Designing a minibinder against a Bacillales GNAT acetyltransferase domain protein

The target was an acetyltransferase (GNAT) domain-containing protein from Bacillales.

Target sequence: MDYMIRLANEKDAEELSRLNQEFNGGERQPTTRIIESFNNNNELVTVAFLKDKLVGFACGQIYRSFCYSVAQGEITELYIEDHARRHGIASSLIDEYHLVPFCVISTFLLRTS

Starting minibinder: GELVITKKDGITTLEMEIESDDDKERLFDAIREQARLNGVDPDDIDDPFDVIEALMRKAKKNGYNIRVRIPFKPIKNILHVLLVISPIPIQ

Folding the sequences together gives this model.
Amino acid sequence: MDYMIRLANEKDAEELSRLNQEFNGGERQPTTRIIESFNNNNELVTVAFLKDKLVGFACGQIYRSFCYSVAQGEITELYIEDHARRHGIASSLIDEYHLVPFCVISTFLLRTS
Amino acid sequence: GELVITKKDGITTLEMEIESDDDKERLFDAIREQARLNGVDPDDIDDPFDVIEALMRKAKKNGYNIRVRIPFKPIKNILHVLLVISPIPIQ
Repeated sequence: MDYMIRLANEKDAEELSRLNQEFNGGERQPTTRIIESFNNNNELVTVAFLKDKLVGFACGQIYRSFCYSVAQGEITELYIEDHARRHGIASSLIDEYHLVPFCVISTFLLRTS
Repeated sequence: GELVITKKDGITTLEMEIESDDDKERLFDAIREQARLNGVDPDDIDDPFDVIEALMRKAKKNGYNIRVRIPFKPIKNILHVLLVISPIPIQ
């Protein structure tokens, strides 16, 4: 299955709004709130596309502790549409945090070869 | 490494220093057990992050958050993994 992973950007706000409603329920978040969240220095969102359609996302929080010489990441949200599950997309969403420049100084994920 | 499971104040924590393929399998087995305890059948799921994704969906329906802490840089090739199952914070 061919899929693409990258960091989210403002162009993804509408589809992220849709997916977030599928995941969390309730009222759909306005795209202006989602775009504003991209300016949060402590959160990175990765997105997955299948044939140019956004099918999944992960939210990672970044924080530092005096106990560690490098920053740590915490995955707080992970959602994939039903039809796209179990094709390696979840692992790939998490792996993308390794490729982000500020994460170059850190992290390995649980997934291995 | 040693798998440490803590259950306190309604919060379940799995923590492990991963040093080998055996450690990864032991952690995955523990994640499968947490999935079963939370109503997710992991038996036909091969990837631990697919199990975690299903567990997050189920946890949200049951009023819980799940967080996975991943160190950004291993120290001496040791990965520390922390899985936390906790109640969803009141907004």

Every structure and binding effect we will discuss came from computation, and none from measurement.

The first candidate changed the binder by A54E+R57F+I70F. In its second helix, A54 had no steady contact, while R57 lay against the target's F23, Y79 and similarly charged R85. In its third strand, I70 shared a backbone hydrogen bond with target G73. With these changes, the target was predicted to find the binder a tighter partner. E54 formed a salt bridge with R86, F57 packed on Y79 and R85, and F70 added contact with I105. Relieved repulsion and new contacts may all have helped, and the trio became the running best.

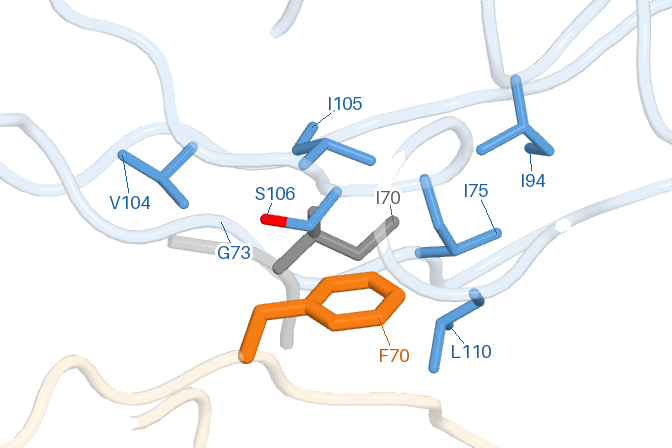
I70F near target G73, I75 and I105, with the old side chain gray, the new one orange and target residues blue. Throughout, dashed lines are the polar contacts of just the one model drawn; only those that persist from model to model count as bonds in the text.

Next came E53L. This second-helix glutamate lay along target L78, Y79 and I80, hydrogen-bonding to the I80 backbone and forming a salt bridge with R85. Against the running best, the change was predicted to leave a far poorer binder. Leucine kept the packing but could supply neither polar bond, the likely cause.

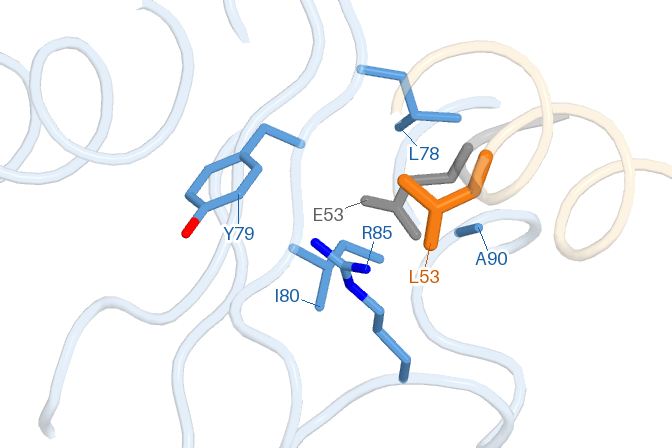
E53L beside target L78, Y79, I80 and R85.

M56V, a turn further along, replaced a methionine resting on target L78. Should it be adopted, the prediction ran, the target would be held far more weakly. No reliable bound arrangement emerged. Valine is short and branches near the backbone, so it may reach L78 poorly and suit the helix less.

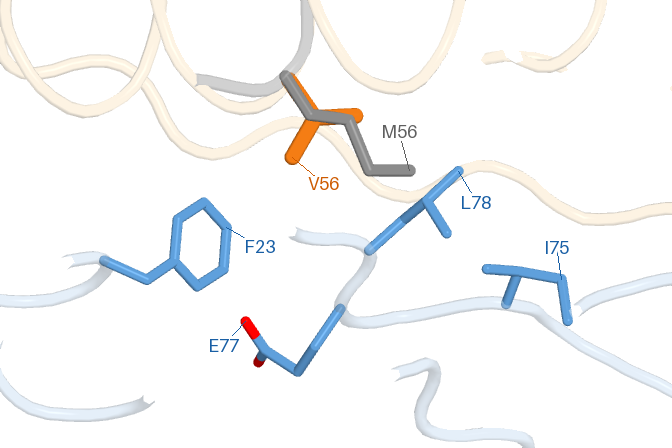
M56V overlaid on the earlier pose, near target F23, I75, E77 and L78.

In K24L+E53R+P71S, the binder's first-helix K24 had touched target L109 and bonded to the R111 backbone, E53 had paired with R85, and third-strand P71 had grazed Q72. The target was expected to find this a much looser partner. The binder shifted, with L24 on F108 and S71 on Q72. R53 set a positive charge beside R85, a plausible culprit, though it was not tested alone.

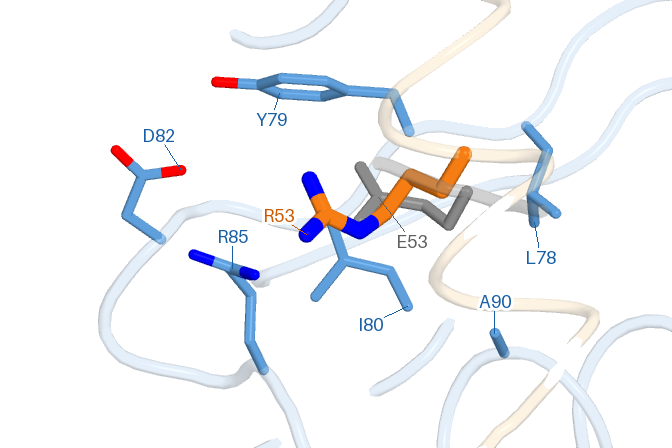
E53R near target I80, D82 and R85.

F57N removed the binder's ring from target Y79 and R85. The modelled result was a poorer binder than the running best. Asparagine only brushed those residues and F23, suggesting that this position needs a broad side chain to cover them.

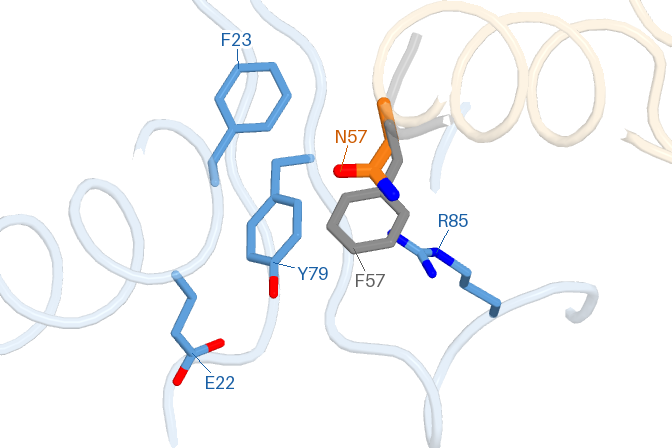
F57N facing target F23, Y79 and R85.

F49R changed a second-helix residue nestled among target A90, S91, I94, T107 and L110. The predicted hold on the target became far weaker, and the binder had no dependable placement. Burying a charge in this largely nonpolar patch was probably costly.

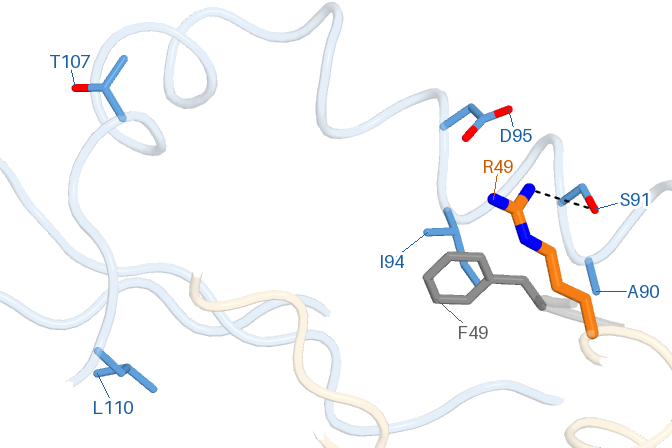
F49R among target A90, S91, I94 and L110.

F72L altered the binder's third strand where it touched target V70. The target was predicted to find this an essentially unchanged partner. In a shifted pose, leucine reached I62, A71, Q72, G73 and H98 and made a backbone bond with A71, while binder F70 left I105. The gains may have been offset, and the running best stayed.

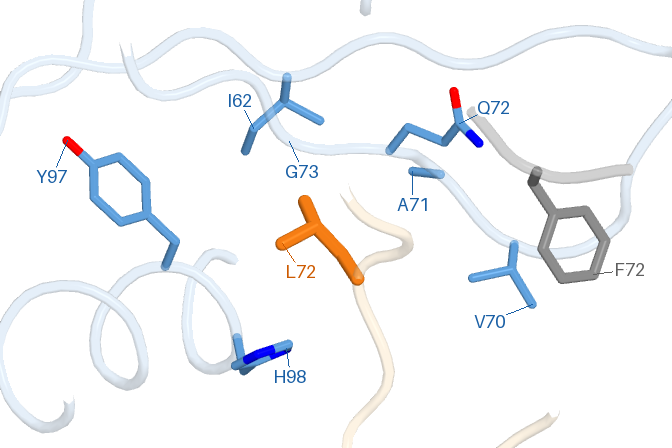
F72L near target I62, V70, A71 and Q72, with the old binder overlaid on the new pose.

F72P replaced that same phenylalanine, still touching target V70, with proline. This was predicted to make a better binder. Proline met target Y68 and Q72, and binder F70 packed on G73, although binder R67 lost its salt bridge with E74. Proline's rigidity may have steadied the end of the strand. The change was carried forward.

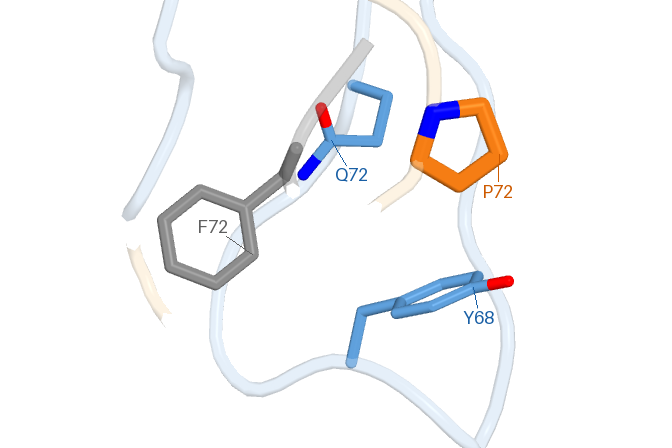
F72P near target Y68 and Q72, with the old binder overlaid on the new pose.

F28V changed a first-helix residue with no steady target contact. With it, the target was expected to be held far more weakly. Valine made no lasting contact either, so the interface offered no explanation; perhaps the ring supported the binder's own fold.

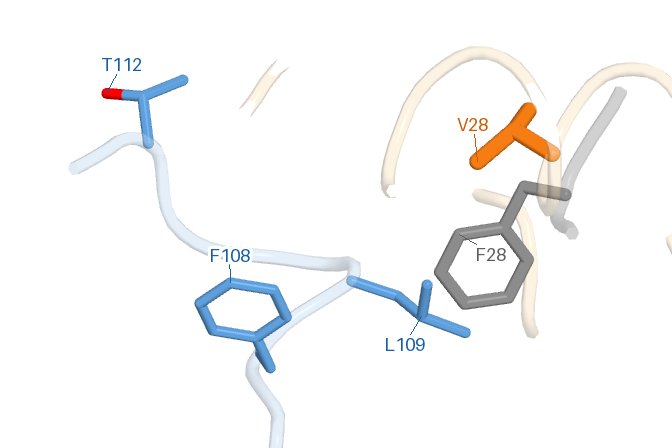
F28V near target F108, L109 and T112.

M56V then returned on the updated running best, where the methionine still leaned on target L78. The prediction was a far looser partner, again without a credible pose. The repeat strengthened the case that valine fits this helical position badly.

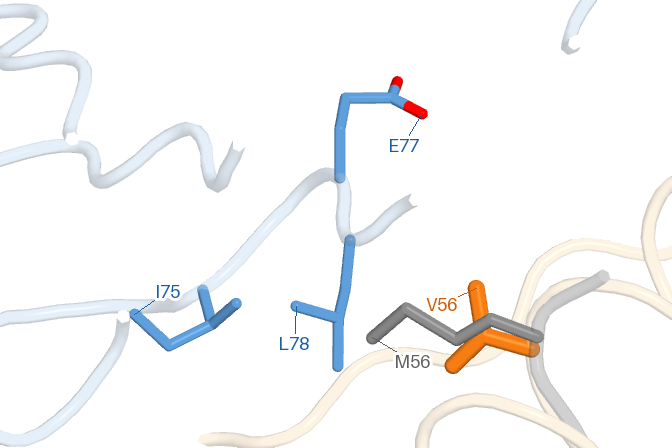
M56V near target I75, E77 and L78.

The next candidate was V68H+F70S+P74W. The binder's V68 and F70 paired their backbones with target I75 and G73, and F70 also packed on I75, V104 and I105. Its loop residue P74 had no steady contact. Against the running best, the set was computed to give a far poorer binder, whose position was uncertain. Losing nonpolar support for the strand pairing could explain that, but no single change could be blamed.

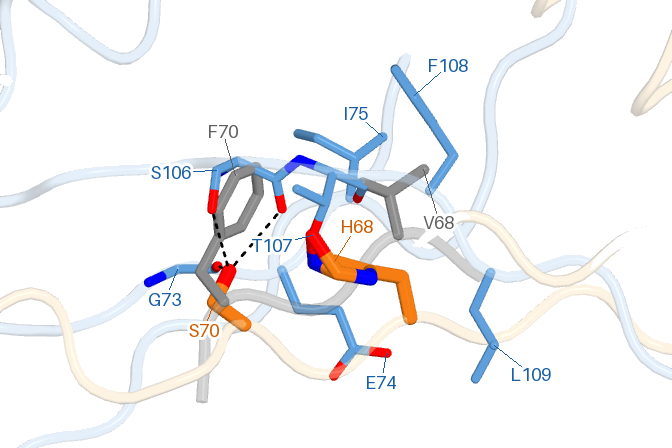
V68H and F70S along target G73, E74 and I75.

D44E lengthened a binder loop residue that only skimmed target R86. The target was predicted to be held about equally tightly. Glutamate kept the charge and remained just as peripheral, and it was not retained.

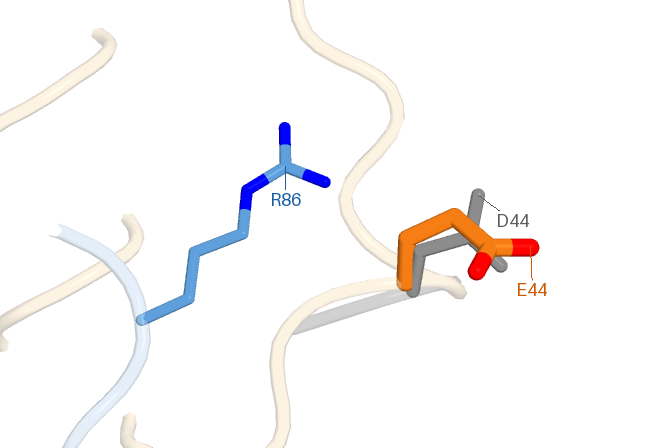
D44E beside target R86.

D47P, in the same loop, replaced an aspartate that touched target G88 and hydrogen-bonded to S91. The target was expected to find this a far looser partner, and no convincing complex formed. Proline cannot make that side-chain bond and may also have distorted the approach to the second helix.

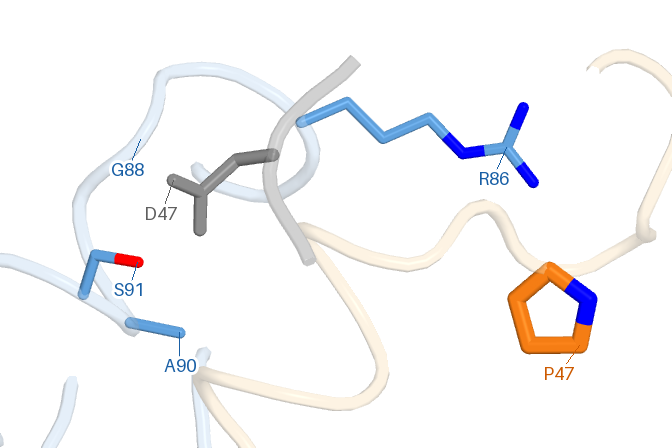
D47P overlaid on the earlier pose, near target G88 and S91.

P71I changed the third-strand proline that made only glancing contact with target Q72. It was predicted to give a better binder than the running best. Isoleucine packed on Q72, binder P72 moved onto target V70 and A71, and binder I18 gained F108. Isoleucine favors strands, which probably helped seat this segment, and it was kept.

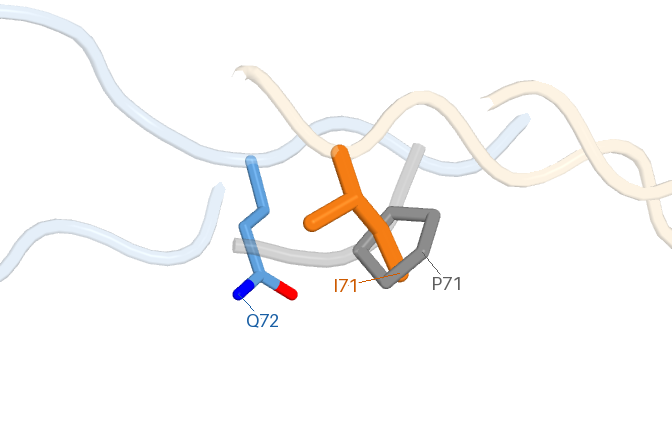
P71I beside target Q72.

D44Y+E53A+E54Y replaced three of the binder's acids: D44 at the fringe of target R86, E53 bonded to I80 and R85, and E54 paired with R86. The modelled hold on the target was weaker. Y44 stayed peripheral, A53 touched only L78, and Y54 merely packed on R85. Both salt bridges vanished, as did binder D50's bonds to the H87 and G88 backbones. Those losses likely contributed together.

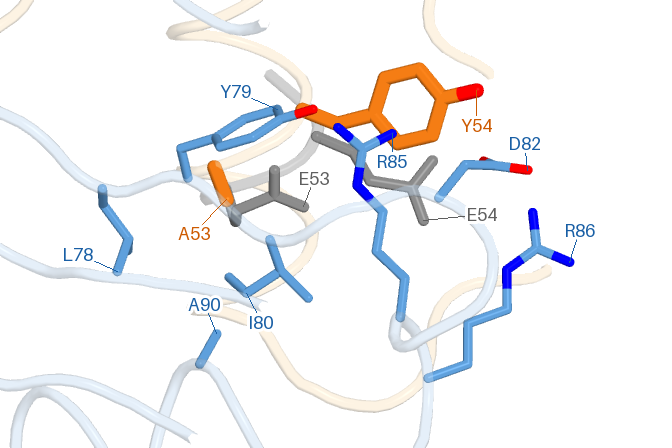
E53A and E54Y near target L78, I80, R85 and R86.

D44G+D47L+E54A changed the binder's marginal D44, the D47 bonded to target S91, and the E54 paired with R86. The target was predicted to find this a looser partner. G44 had no steady contact, L47 and A54 made only faint ones, and binder I18, L27 and F28 left F108. Lost polar anchors seemed a reasonable explanation, though their shares were unknown.

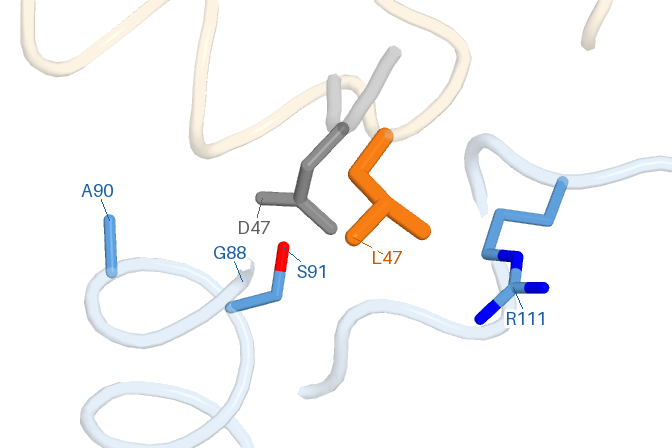
D47L near target G88, S91 and R111.

In F28V+K60Y+V81I, the binder's F28 and fourth-strand V81 had by now been packing on target F108. Its second-helix K60 had touched F23, hydrogen-bonded to N24 and formed a salt bridge with E77. The combination was computed to leave a far poorer binder, with no trustworthy pose. F28V had already fared badly alone, so we learned little about the other two.

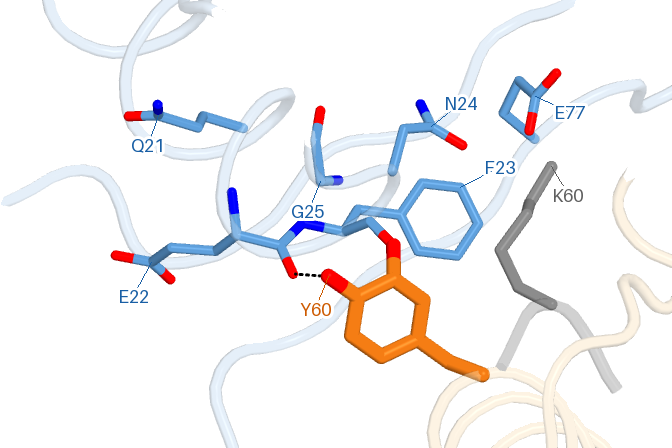
K60Y near target F23, N24 and E77.

F49V shrank the binder residue lying on target A90, S91, I94, F108 and L109. The predicted hold was about equally tight. Valine kept A90, S91 and L109. Set beside F49R, this suggested that nonpolar character mattered more here than size. The running best kept phenylalanine.

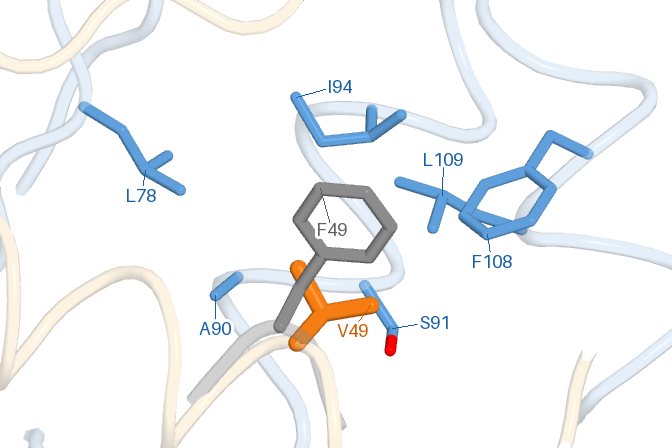
F49V among target A90, S91, I94, F108 and L109.

R67K changed a third-strand arginine that touched target E74 and T76 and had regained its salt bridge with E74. The target was expected to find this much the same partner. Lysine kept both contacts without the bridge, which therefore seemed dispensable. The change was not adopted.

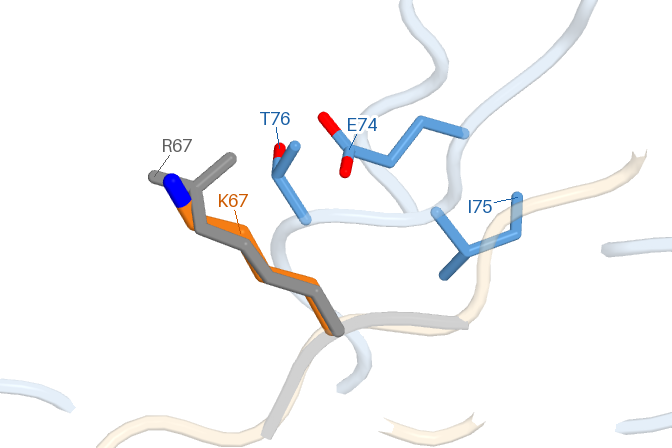
R67K beside target E74 and T76.

The overall best thus carried A54E+R57F+I70F+P71I+F72P. It was predicted to bind far better than the starting design, with a confidently modelled interface.

Final sequence: GELVITKKDGITTLEMEIESDDDKERLFDAIREQARLNGVDPDDIDDPFDVIEELMFKAKKNGYNIRVRFIPKPIKNILHVLLVISPIPIQ

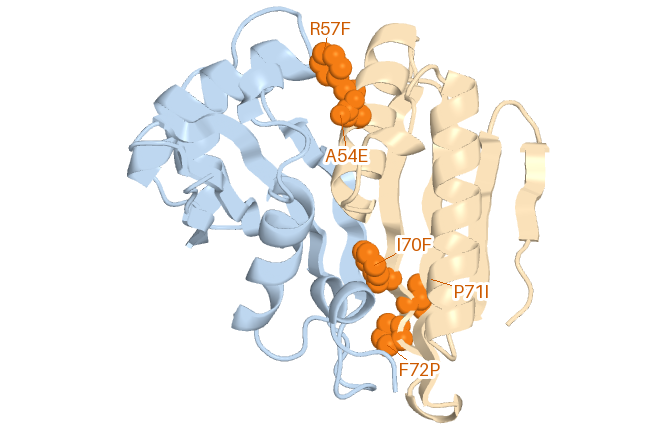
The final complex, with the target pale blue, the binder pale orange and the changed side chains as orange spheres.

So what did this target want? Above all, the predictions favored a binder helix that brought acids to the target's R85 and R86. Binder E53 had the clearest support, bonding to both R85 and the I80 backbone, with E54 beside it and D47 and D50 anchoring the stretch from H87 to S91. Between the polar contacts, they favored a nonpolar residue at binder position 49, methionine at 56 against target L78, and a broad ring at 57 over target Y79.

They also favored a binder strand paired with target G73 and I75 through V68 and F70, continuing into isoleucine at 71 and proline at 72. Binder F28 was worth preserving, possibly for the fold as well as for target F108, while positions 44 and 67 tolerated conservative changes. The predictions argued against removing or reversing the charge at binder position 53, and against arginine at 49, proline at 47, asparagine at 57 and valine at 28 or 56.